Engineer: A glutamine on a helix of our target takes two hydrogen bonds from the starting binder, an 88-residue minibinder. The target is a bifunctional inhibitor/plant lipid transfer protein/seed storage helical domain-containing protein from Nepetoideae.

Target sequence: MVRQSSTLWILGLLVVASAASHANAVSCPQAITMLLPCQDYLVNPSAKLTVPCCQAASKLNSLVHGKADLKDMCTCLKQAAAALHVIGDRAKSLPDQCHIQVPVPLDPNTDCSRL

Starting binder: DEEEEELEEILEEIMELAEKFFSEEMAEQFREFIKFLRRMRKRRGRNGEDPREIRRQIRANLILMQIAFSEDHEEFRKELERILERLA

What surrounds that glutamine?

Analyst: Every structure and outcome here is computed, so each verdict reflects a predicted interface, not an experiment. The glutamine is target Q39, bonded by Q57 and N61 of the binder's third helix. Binder F33 and F36, on helix 2, rest against target L36, while binder L64 nestles among target I32, A80, A83 and L84.

Engineer: What does E49→V do in the binder's loop?

Analyst: It scores far below the start. E49 hydrogen-bonds to target N44, which valine's side chain cannot do, and the variant has no reliable placement on the target.

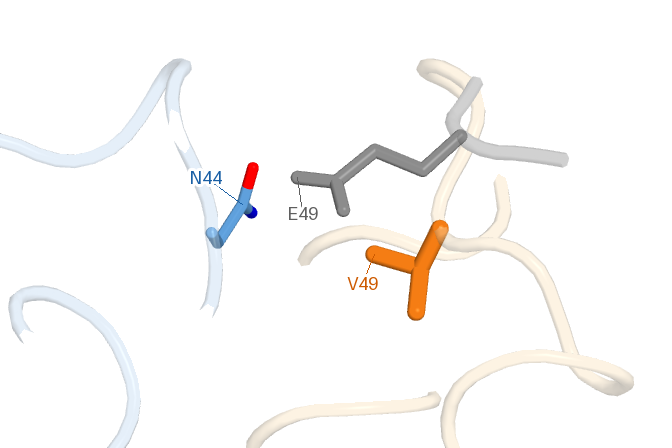
E49→V overlaid on the earlier pose near target N44, with the old side chain gray, the new one orange and the target blue. In every panel, a dashed line is a polar contact in that particular model; only those that persist from model to model count as bonds in the text.

Engineer: And E32→W, on helix 2?

Analyst: The modelled interface deteriorates sharply. E32 has no consistent target contact, and the variant's position is uncertain, so contacts don't explain the drop.

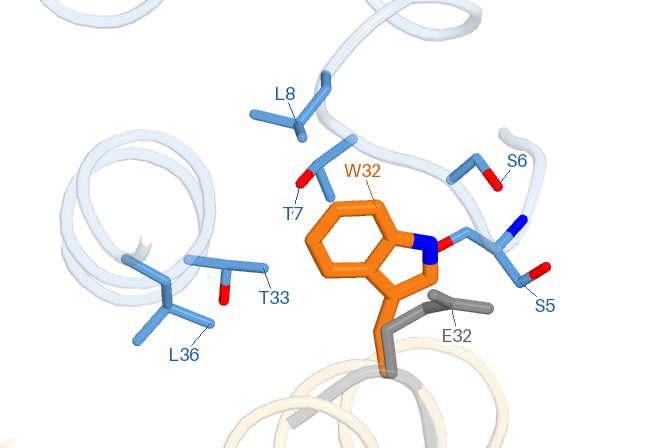
E32→W overlaid on the earlier pose, with target S5 to L8, T33 and L36.

Engineer: How about A60→L, on helix 3?

Analyst: It is a poorer predicted binder than the start. Alanine grazes target A83 and L84, and with leucine the docking becomes unclear. There may be too little room for it.

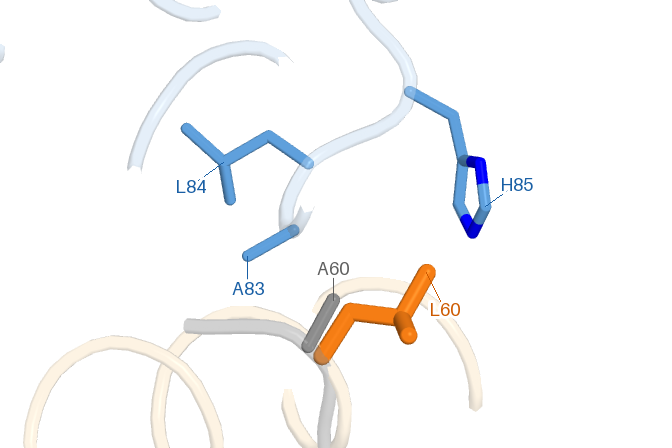
A60→L overlaid on the earlier pose, with target A83, L84 and H85.

Engineer: And A60→S at the same spot?

Analyst: That comes out ahead in the prediction and becomes the running best. Serine settles against target L84, suggesting that a small addition fits. Elsewhere, binder M26, F33 and I67 gain contact with target P29, I32 and Q79, respectively.

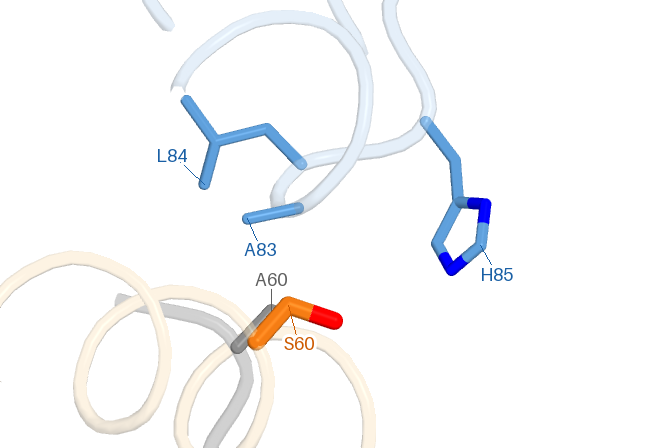
A60→S beside target A83, L84 and H85.

Engineer: What happens with F36→Y/E49→V/E53→R?

Analyst: It scores far below the running best. Beforehand, binder F36 lies against target L36 and Q39, E49 brushes target N44, and E53, on helix 3, has no steady partner. No dependable pose remains. E49→V already hurt alone, but the other mutations may contribute.

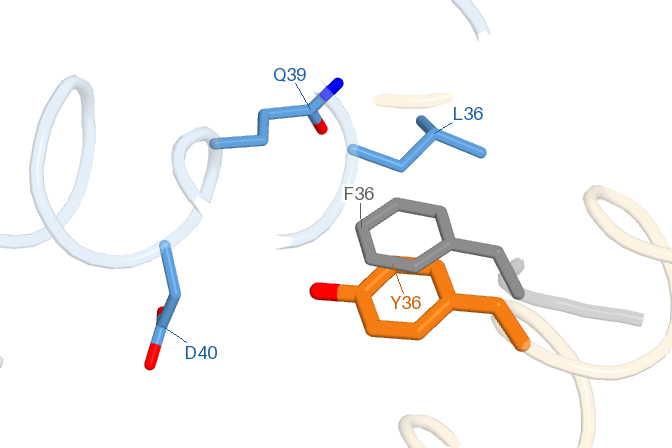
F36→Y overlaid on the earlier pose, with target L36, Q39 and D40.

Engineer: And M26→K/F33→L/F36→I, all on helix 2?

Analyst: That is expected to be a much weaker binder. The original side chains cover target P29, I32, L36 and Q39, whereas the variant cannot be placed confidently. Adding a charge and removing two rings may spoil this largely nonpolar packing, though no single mutation can be blamed.

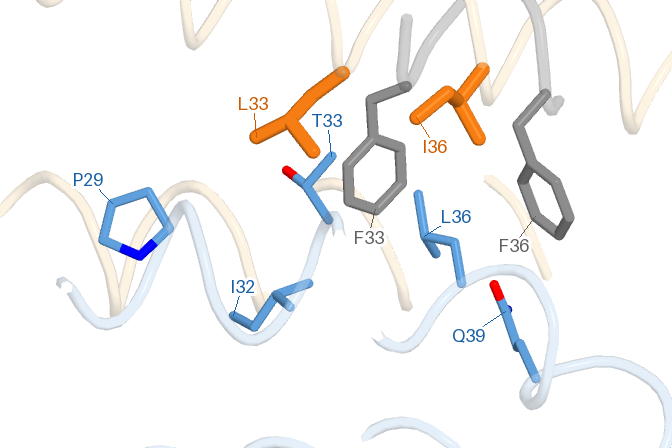
F33→L/F36→I with target P29, I32, T33, L36 and Q39.

Engineer: What about Q57→M?

Analyst: It comes out behind in the prediction. Glutamine hydrogen-bonds to target Q39 and leans on V43, while methionine only skims Q39. Binder F33 also loses target I32, and binder S60 loses target L84. The missing hydrogen bond is a plausible cause.

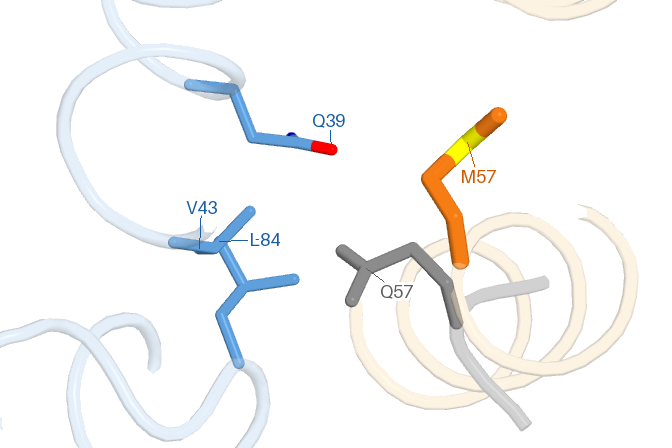
Q57→M with target Q39, V43 and L84.

Engineer: How does R44→Y fare, on helix 2?

Analyst: It is a far poorer predicted binder. Arginine forms a salt bridge with target D40 and contacts N44. Neutral tyrosine cannot keep that charge pairing, which may matter in this design, and the pose becomes unreliable.

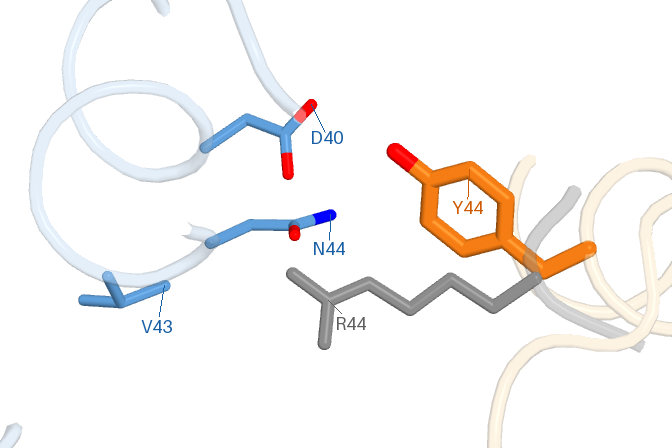
R44→Y overlaid on the earlier pose, with target D40, V43 and N44.

Engineer: And F33→Y?

Analyst: The modelled interface improves, so Y33 joins S60 in the running best. Either ring sits against target I32 and L36. Tyrosine preserves that packing and adds a hydroxyl, but the contacts don't reveal why it helps.

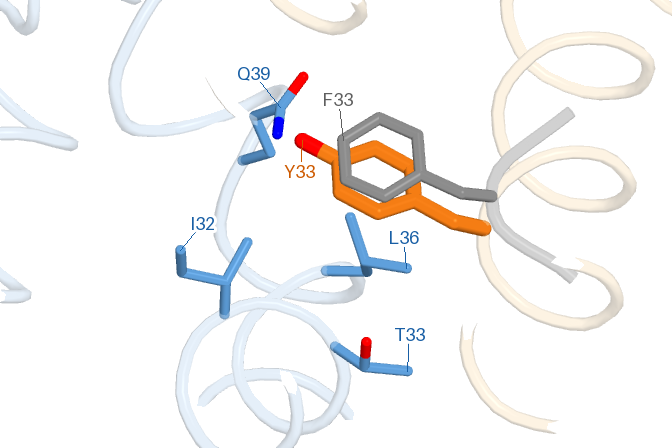
F33→Y with target I32, T33, L36 and Q39.

Engineer: What does Q29→L do, a turn away on helix 2?

Analyst: It scores above the running best and is kept. Glutamine's hydrogen bond to target T33 gives way to leucine packing across P29, Q30 and T33, and binder E25 gains a hydrogen bond to target Q30. Leucine probably suits the nonpolar proline ring and threonine methyl group.

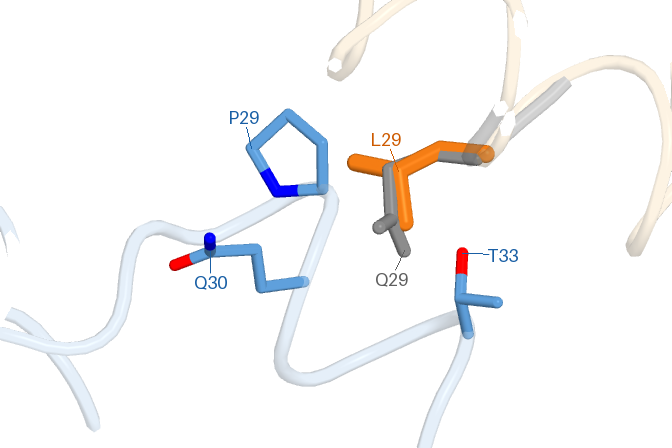
Q29→L with target P29, Q30 and T33.

Engineer: What about E53→R by itself?

Analyst: It comes out far behind in the prediction. E53 still has no lasting target contact, and the charge-reversed variant finds no trustworthy pose, so contacts leave this unexplained.

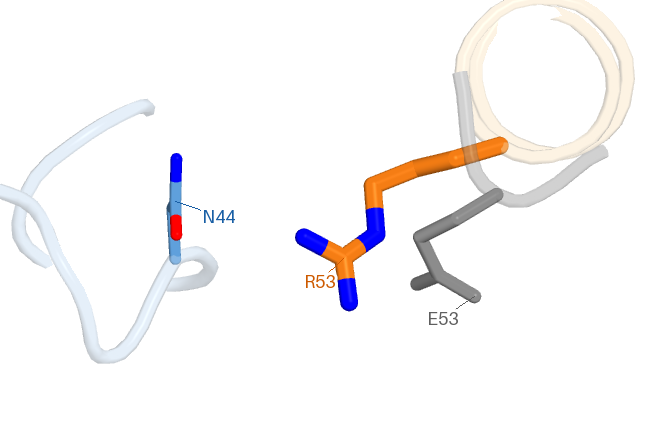
E53→R overlaid on the earlier pose, with target N44.

Engineer: And E25→D/L29→K/F69→H?

Analyst: The modelled interface deteriorates greatly. In the running best, E25 bonds to target Q30, L29 covers the patch around target P29, and F69, on helix 3, meets target P29 and I32. The variant's placement is uncertain. A shorter acid and two more polar replacements could each contribute.

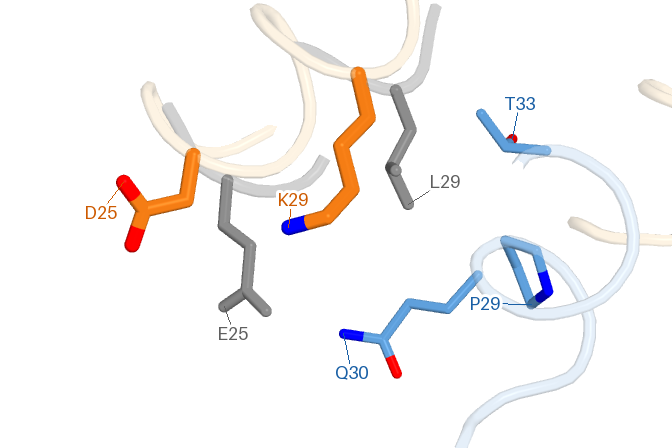
L29→K/E25→D overlaid on the earlier pose, with target P29, Q30 and T33.

Engineer: How does E49→M compare?

Analyst: It is expected to be a much weaker binder. Like valine, methionine cannot reproduce glutamate's hydrogen bond to target N44, and again no clear docking emerges. This loop position seems to disfavor nonpolar side chains.

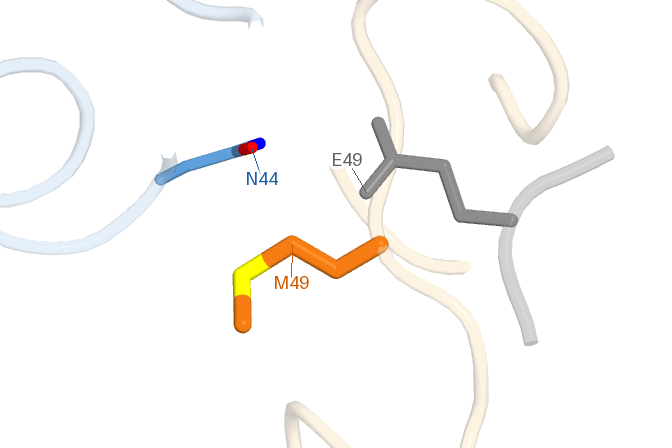
E49→M overlaid on the earlier pose, with target N44.

Engineer: What about E49→D/L64→F/A68→L?

Analyst: It scores far below the running best. The shorter D49 loses target N44. On helix 3, F64 keeps leucine's four partners, and L68 presses on target C28, P29 and I32, which alanine only grazes. However, binder E25 loses its bond to target Q30, and binder F69 loses target I32. Reduced reach or added bulk could be responsible.

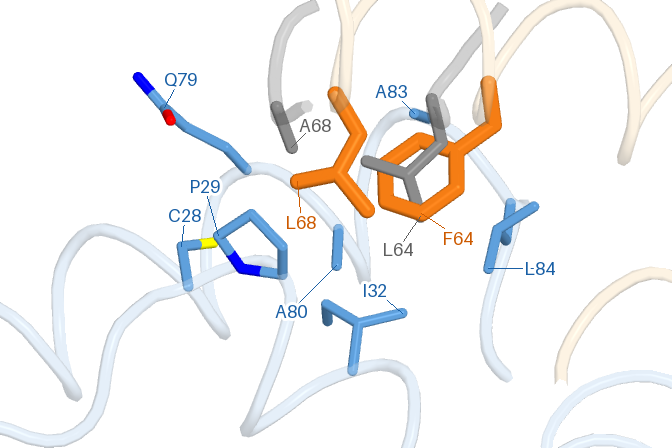
L64→F/A68→L with target C28, P29, I32, Q79, A80, A83 and L84.

Engineer: And R44→Y/E53→R/Q57→W?

Analyst: That is a better predicted binder, and all three mutations carry forward. By now R44 only brushes target D40 and N44, whereas Y44 lies against D40 and hydrogen-bonds to it. R53 lightly touches target N44. W57 gives up target V43 but retains a hydrogen bond to Q39, which its ring NH can donate. Binder M40 and S60 pick up target D40 and L84, respectively, while binder E25 and E49 lose their hydrogen bonds and N61 leaves target L84.

R44→Y and E53→R each hurt alone, so their effects appear to depend on context. Q57→W is never isolated, so the credit belongs to the combination.

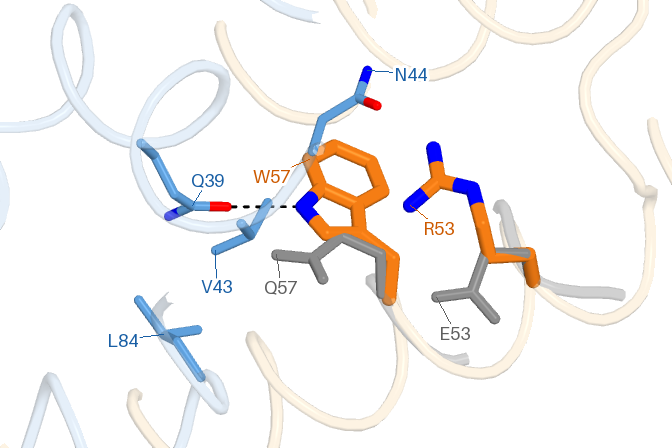
Q57→W/E53→R with target Q39, V43, N44 and L84.

Engineer: What does L64→I do?

Analyst: The prediction is essentially level, and the running best keeps leucine. Both isomers contact target I32, A80, A83 and L84. Binder S60 gains a hydrogen bond to the backbone of target A83, without evident benefit.

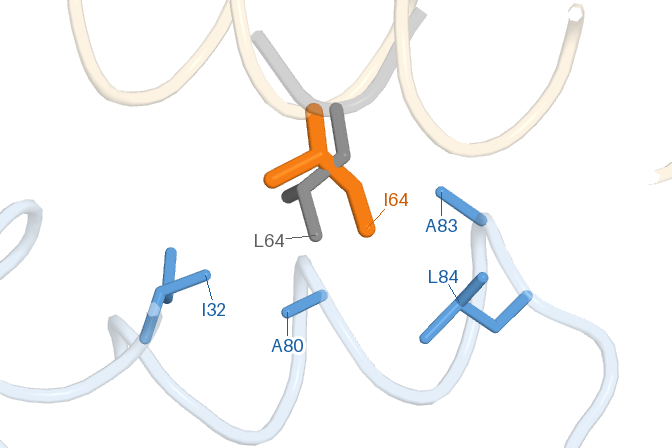
L64→I with target I32, A80, A83 and L84.

Engineer: Which design is best overall?

Analyst: The one carrying Q29→L/F33→Y/R44→Y/E53→R/Q57→W/A60→S. It scores far above the start, with a confidently predicted interface.

Final binder: DEEEEELEEILEEIMELAEKFFSEEMAELFREYIKFLRRMRKRYGRNGEDPRRIRRWIRSNLILMQIAFSEDHEEFRKELERILERLA

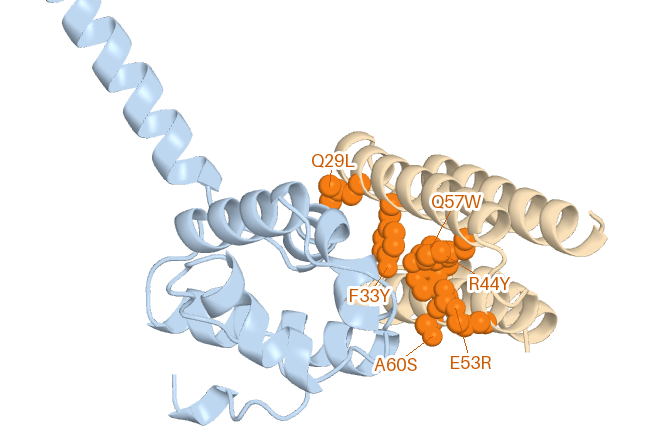
The final complex, with the target pale blue, the binder pale orange and the side chains changed from the start as orange spheres.

Engineer: So what does this target want from a binder?

Analyst: The predictions favor a broad hydrophobic face with hydrogen bonds alongside. Binder M26, L29 and F69 cover target P29, aromatic Y33 and F36 cover target L36, and leucine or isoleucine at binder position 64 fits among target I32, A80, A83 and L84. Beside target L84, binder position 60 does best with serine. Target Q39 takes hydrogen bonds from binder W57 and N61, and target D40 meets binder M40 and Y44, with Y44, R53 and W57 supported only as a set.

The predictions disfavor leucine at binder position 60, methionine at 57, tryptophan at 32, and R44→Y or E53→R alone. They also favor keeping glutamate over a nonpolar residue at 49, although its hydrogen bond is absent from the final design.